Biochemist: The target is a VRR-NUC domain-containing protein from metagenomes: MKRKDRFKIRITENNVKRLVKDYLDIKGYFHFPITQGLGAYKGIPDRIAVKNGKTIYIEVKKPGGKQSEHQIKFQVDLERAGGEYILITCFEDLINKII

The starting nanobody is: QVQLQESGGGLVQPGGSLRLSCAASGSVSNILFMGWYRQVPGKERELVATIFKHGNTYFADSARGRFTISRGNAKNTVYLQMNNLKPEDTAVYYCWSESKGYGYIKTWGQGTQVTVSS

In silico complex, binder last:
């Protein structure tokens, strides 16, 4: 047997997206993903969530992941316009940033 | 209200295993998340593992691959199985929960000491 007995467990972006979805469901948000395609607005985040008249724009990355230049610009423009942008990379981000 | 009671802590040699238990009582139907934090003296509490009401789990990097979290048959007890323990796992382990009431309420247990030492 050549394989060492160790487990490689890596959190993927899709794992975090699943956590975000479940968290928002349990917290009672109306939410939906944003599907990006060719010609989509550059830097648009992964999901919109709404509760009590408040809309938040949620970008999801795996742990240690960074926003692209387009995503940073989107966040700046959105926040300048009074919108709320939240970056989520792990469960602790969810608990601390999304009430 | 929810009350949490931890058990299962103790002294163990490096490489050993411990199983922590957390029994929830009171308004348990309102619980959304249960899990474990740990605290080393002089540091902030850090997340170890969480189990969602509907069964999804999450692990901090330090715990992934060595720890598992599960529910008991009654669903009001959560277990943290800790394997291949290392000295840096020495800490007070706190069960925590978040429940929905008027707002969201976090509840902590009293903590159970885990010591990994030769």
């Amino acid at each position: 047997m050549k394989r060492k007995d160790r487990f490689k467990i890596r959190i993927t972006e899709n794992n975090v997206k699943r956590l975000v979805k479940d968290y928002l469901d349990i917290k009672g948000y109306f939410h939906f993903p944003i599907t990006q395609g060719l010609g989509a607005y550059k830097g648009i985040p992964d999901r919109i969530a709404v509760k009590n008249g408040k809309t938040i724009y949620i970008e999801v990355k795996k742990p240690g992941g960074k926003q692209s230049e387009h995503q940073i610009k989107f966040q700046v423009d959105l926040e300048r316009a009074g919108g709320e942008y939240i970056l989520i990379t792990c469960f602790e981000d969810l608990i601390n940033k999304i009430i | 209200q929810v009350q949490l009671q931890e058990s299962g802590g103790g002294l163990v040699q490096p490489g050993g295993s411990l199983r922590l238990s957390c029994a929830a009582s009171g308004s348990v139907s309102n619980i959304l998340f249960m899990g474990w934090y740990r605290q080393v003296p002089g540091k902030e509490r850090e997340l170890v593992a969480t189990i969602f009401k509907h069964g999804n789990t999450y692990f901090a990097d330090s715990a992934r691959g060595r720890f598992t979290i599960s529910r008991g048959n009654a669903k009001n007890t959560v277990y943290l199985q800790m394997n291949n323990l290392k000295p840096e796992d020495t800490a007070v382990y706190y069960c925590w929960s978040e429940s929905k009431g008027y707002g969201y309420i976090k509840t902590w247990g009293q903590g159970t000491q885990v010591t990994v030492s030769s």

Structural biologist: All structures here are computed, and each effect on binding comes from a calculation rather than an experiment.

Biochemist: Numbering sequentially along each chain, the first mutation is H54N in CDR2, where histidine rests on target I26. What happens?

Structural biologist: It is predicted to boost binding greatly and becomes the parent, on which new mutations are made. N54 hydrogen-bonds to target D22, and framework Y37 gains a bond to target E92. The amide probably suits its acidic neighbour.

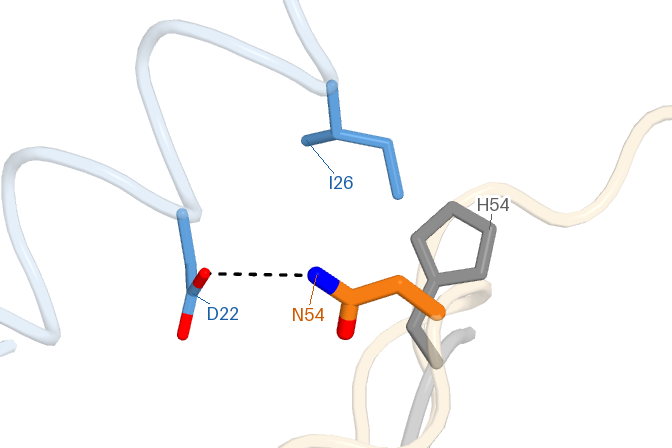
H54N beside target D22 and I26, with the old side chain gray, the new one orange and target residues blue. Dashes in these pictures mark polar contacts in a single prediction; the text counts only contacts that most of the models share.

Biochemist: What about F52W with Y58L? In CDR2, F52 touches target L19, D22, Y23 and I26, and Y58 touches target I11, N15 and L19.

Structural biologist: The pair underperforms in silico and is dropped. Both new residues reach target F91, but L58 leaves I11 and N15, and binder Y37 loses target E92. Those losses may outweigh the gains.

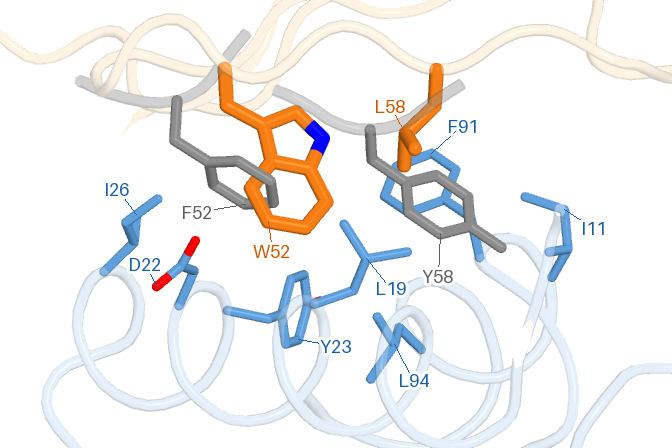
F52W and Y58L among target I11, L19, D22, Y23, I26 and F91.

Biochemist: And T50S with K106R? Binder T50 lies against target F91, and K106, in CDR3, against target I95.

Structural biologist: This is a far poorer predicted binder, so the parent stays. R106 adds a hydrogen bond to the I95 backbone, but S50 only grazes F91. Losing threonine's methyl group may be costly, though this round cannot separate the mutations.

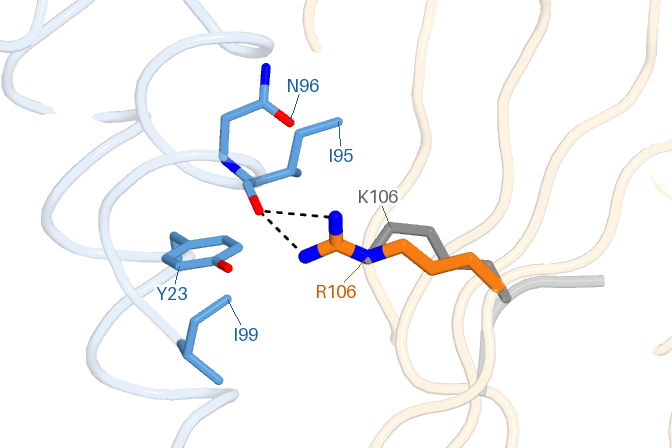
K106R near target Y23, I95, N96 and I99.

Biochemist: Binder F59 hardly reaches target I11. What does F59W do?

Structural biologist: It is predicted to diminish binding and is discarded. Tryptophan also just brushes I11, while binder N56 loses packing against target D22 and binder Y104 its bond to target K51, suggesting an indirect effect.

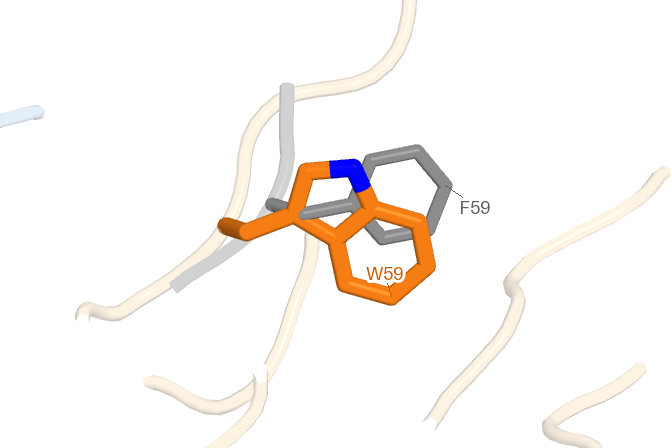
F59W, with no target residue close enough to be drawn.

Biochemist: How about Y58D with K106Y, changing the tyrosine on target I11, N15 and L19 and the lysine on target I95?

Structural biologist: By the model, this is much less likely to bind, and the parent stands. No reliable pose emerges. A charge replacing a ring on a largely hydrophobic patch could be responsible, as could K106Y.

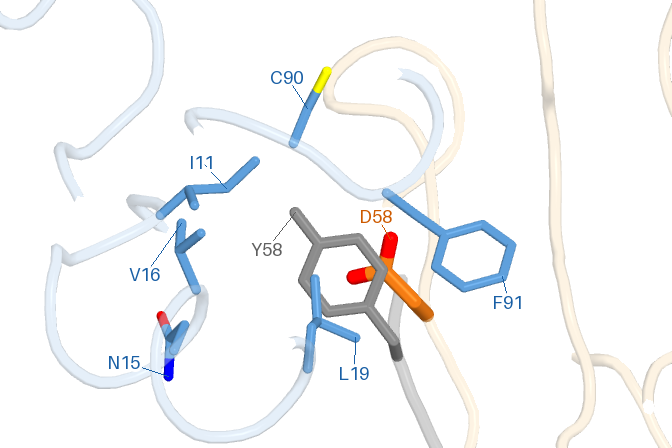
Y58D near target I11, N15, L19 and F91.

Biochemist: Take F52S with Y104F. F52 covers the target helix from L19 to I26, while CDR3's Y104 touches target K27 and bonds to target K51.

Structural biologist: Predicted binding is about unchanged, and neither is kept. S52 hydrogen-bonds to target D22 and F104 still touches K27, but bonds to target K51, E92 and I11 disappear. Gains and losses may cancel.

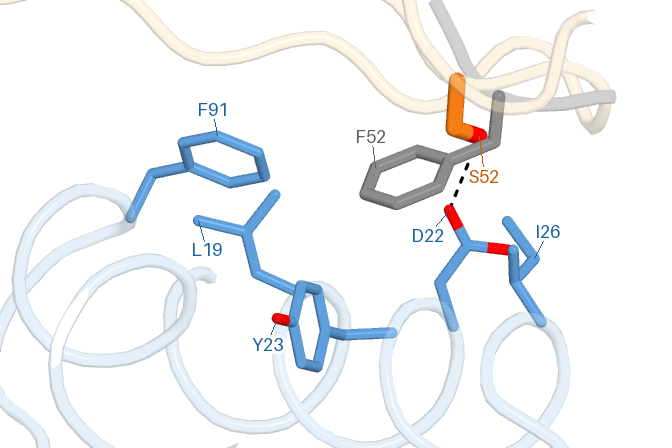
F52S facing target L19, D22, Y23, I26 and F91.

Biochemist: And F52K alone, at that same helix contact?

Structural biologist: It underperforms badly in silico, so F52 stays. The model cannot place this binder with confidence. Despite target D22 nearby, a long, charged side chain may sit poorly between target L19 and I26.

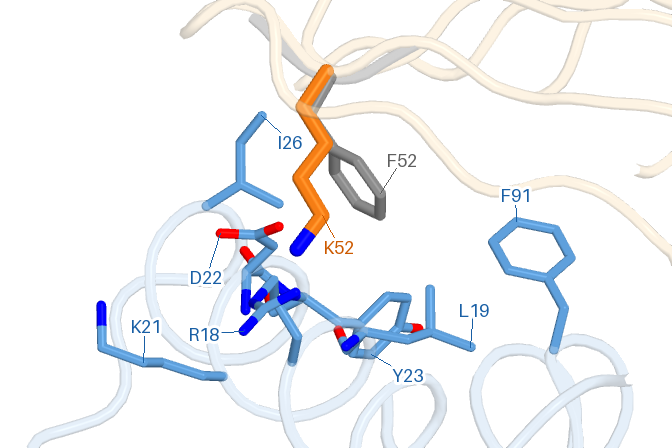
F52K, laid onto the parent's pose, near target L19, D22, Y23 and I26.

Biochemist: Binder N54 hydrogen-bonds to target D22. How does N54Y fare?

Structural biologist: It is a much poorer predicted binder and is set aside. Its pose is uncertain, but a bulky ring probably cannot reproduce the compact amide's bond.

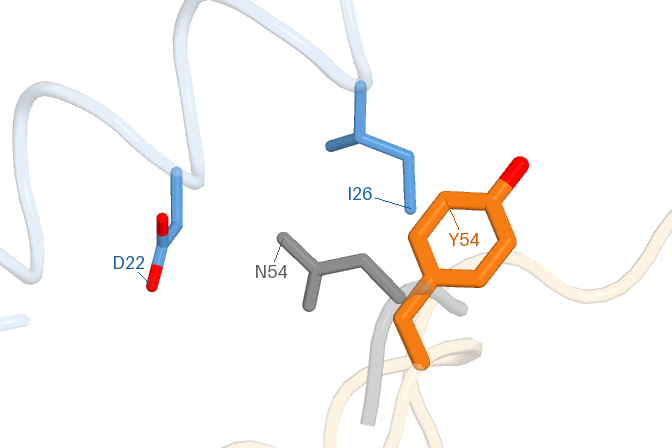
N54Y beside target D22 and I26.

Biochemist: In CDR1, F33 meets target Y23 and F91. What comes of F33Y?

Structural biologist: It outperforms the parent in silico and replaces it. Y33 keeps both aromatic partners, and binder K53 now touches target I26. The hydroxyl shows no bond to the target, so the contacts don't clearly explain the gain.

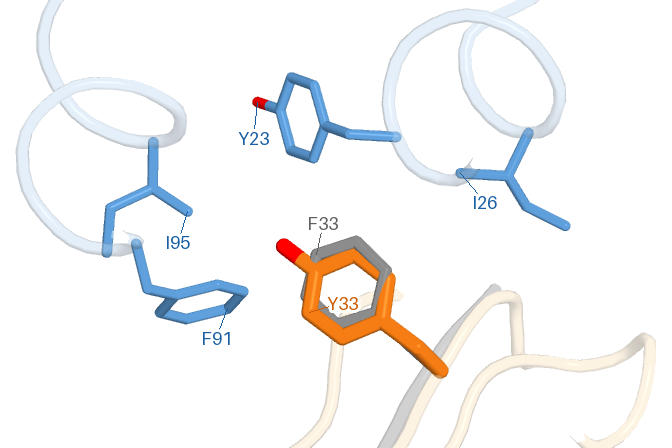
F33Y among target Y23, I26, F91 and I95.

Biochemist: What about F52L with K53I? Both old residues touch target I26, and F52 also meets L19, D22 and Y23.

Structural biologist: Together they are predicted to diminish binding sharply and are dropped. I53 holds I26, but L52 gives up L19 and Y23 while reaching target F91, and framework R64 loses its bond to target N15. Leucine may offer neither the ring's coverage nor serine's hydrogen bond, though K53I could contribute.

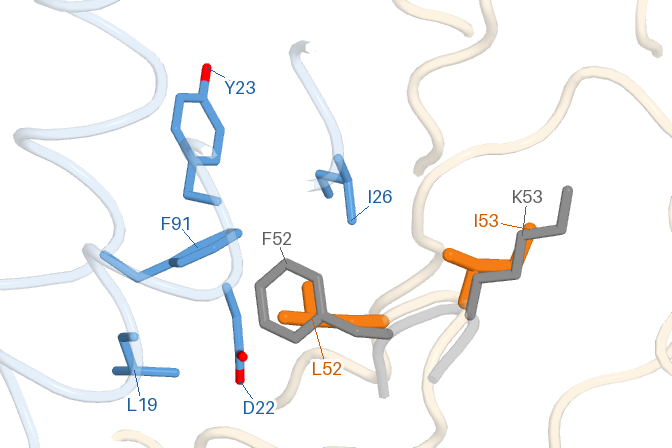
F52L and K53I near target L19, D22, Y23, I26 and F91.

Biochemist: And F59I with Y104E? F59 skims target I11, while Y104 lies against target K27 and bonds to its backbone and to target K51.

Structural biologist: Binding becomes far less likely, by the model, so the parent remains. Without a dependable pose the cause is unclear, but glutamate's attraction to those lysines may not replace aromatic packing.

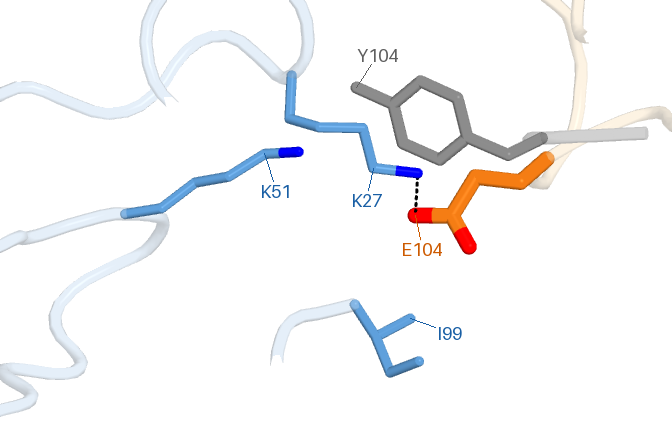
Y104E near target K27, K51 and I99.

Biochemist: This round pairs F52S with K106R. F52 still covers the target helix around D22, and K106 now scarcely touches target I95.

Structural biologist: The result is a better predicted binder and the new parent. S52 hydrogen-bonds to D22, R106 lies against I95 and bonds to its backbone, and binder Y33 and N54 settle against target I26. Both new bonds plausibly help, though neither mutation is isolated. It also makes T50S the likelier culprit in its earlier pairing with K106R.

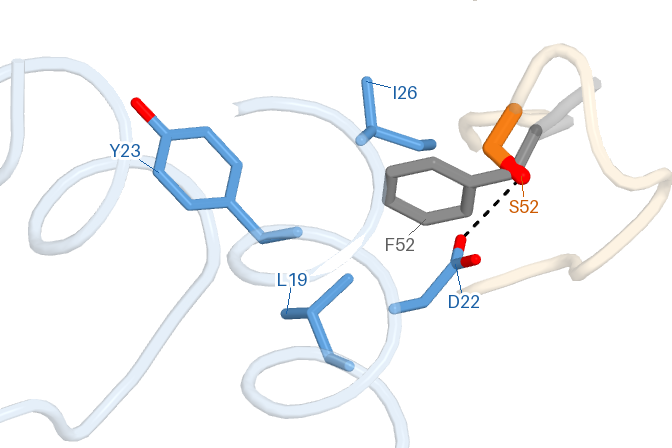
F52S beside target L19, D22, Y23 and I26.

Biochemist: What does T50V do to the threonine's contact with target F91?

Structural biologist: It performs about the same in silico, and T50 stays. Valine also rests on F91, suggesting that a small branched shape matters more than the hydroxyl.

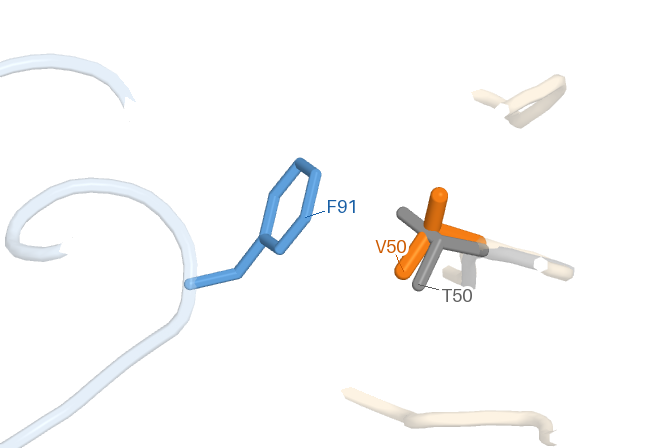
T50V beside target F91.

Biochemist: And T50W, at that same F91 contact?

Structural biologist: That is predicted to diminish binding severely and is rejected. No convincing pose appears; tryptophan is probably too large for the space.

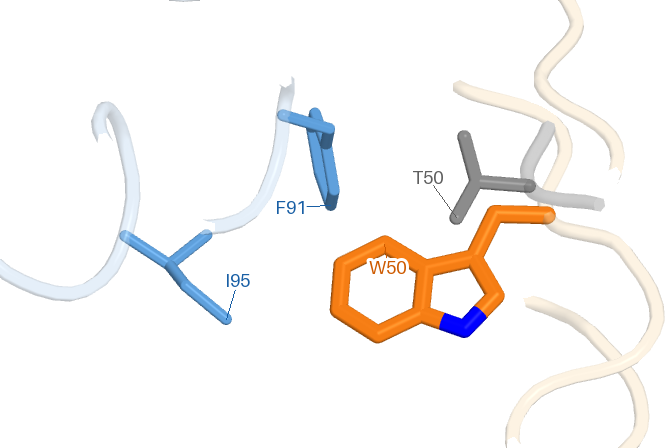
T50W near target F91 and I95.

Biochemist: CDR2's N56 touches and hydrogen-bonds to target D22. What about N56H?

Structural biologist: By the model it is about as likely to bind, and N56 is retained. Histidine loses the bond but touches target L19 as well as D22, perhaps an even trade.

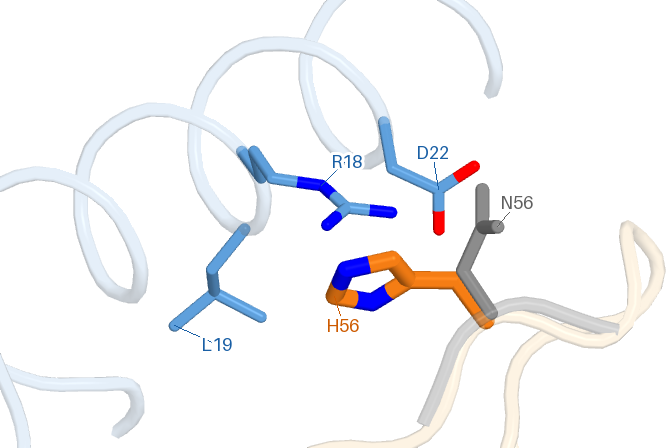
N56H near target R18, L19 and D22.

Biochemist: How does K53T fare, where lysine leans on target I26?

Structural biologist: Predicted binding holds level, so the parent is kept. Threonine touches I26 too, suggesting that this contact needs no positive charge.

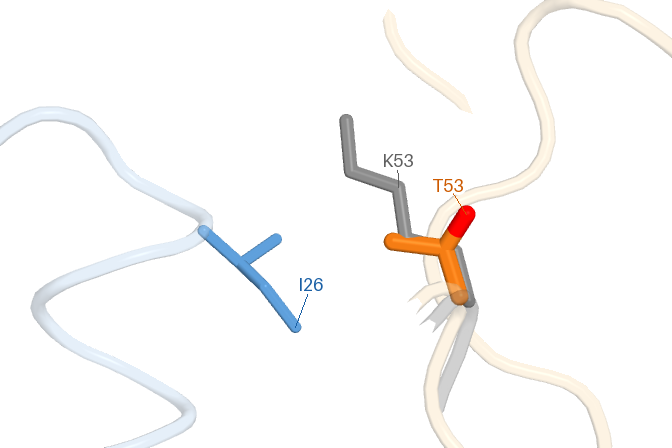
K53T beside target I26.

Biochemist: And R106G? The arginine lies along target I95 and bonds to its backbone.

Structural biologist: It is a far poorer predicted binder, so R106 stays. Glycine makes no lasting contact with the target. Losing both interactions probably explains this, and added flexibility may contribute.

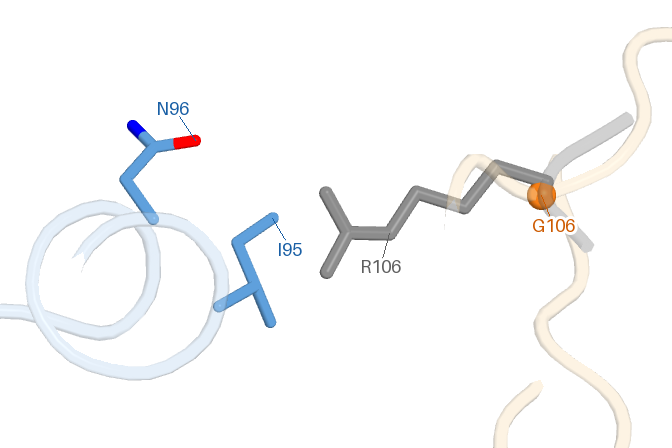
R106G near target I95 and N96.

Biochemist: Which design is best overall?

Structural biologist: The one carrying F33Y, F52S, H54N and K106R, a far better predicted binder than the start, with a confidently modelled interface: QVQLQESGGGLVQPGGSLRLSCAASGSVSNILYMGWYRQVPGKERELVATISKNGNTYFADSARGRFTISRGNAKNTVYLQMNNLKPEDTAVYYCWSESKGYGYIRTWGQGTQVTVSS

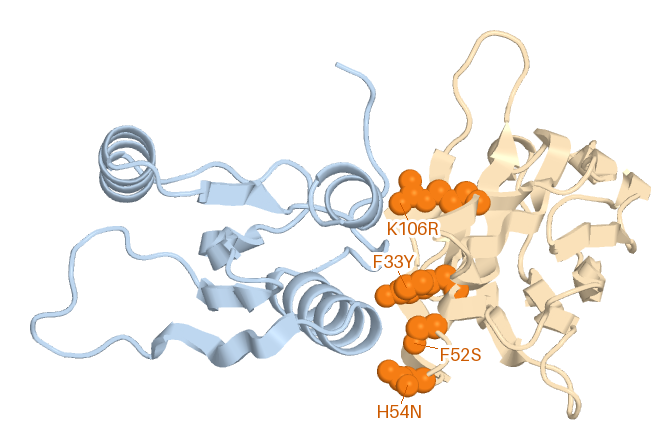
The final complex, with the target pale blue, the binder pale orange and side chains that differ from the start as orange spheres.

Biochemist: So what does this target want from a binder?

Structural biologist: The predictions favor compact hydrogen-bond donors around target D22, most clearly N54, joined by S52 and N56. Position 52 also accommodates phenylalanine, 56 histidine and 53 threonine. Target F91 favors a snug hydrophobic surround: binder Y33, L47, Y58 and W96, with threonine or valine at 50.

Around these, the modelled interface uses an aromatic residue at 104 and a salt bridge from E98 for target K27, arginine at 106 for target I95, Y37 for target E92, and framework D61 and R64 around target I11.

The predictions argue against bulky rings at 50 or 54, lysine at 52, tryptophan at 59 and glycine at 106. Less certainly, since these come from paired mutations, they disfavor serine at 50, leucine at 52 and giving up the ring at 58 or 104.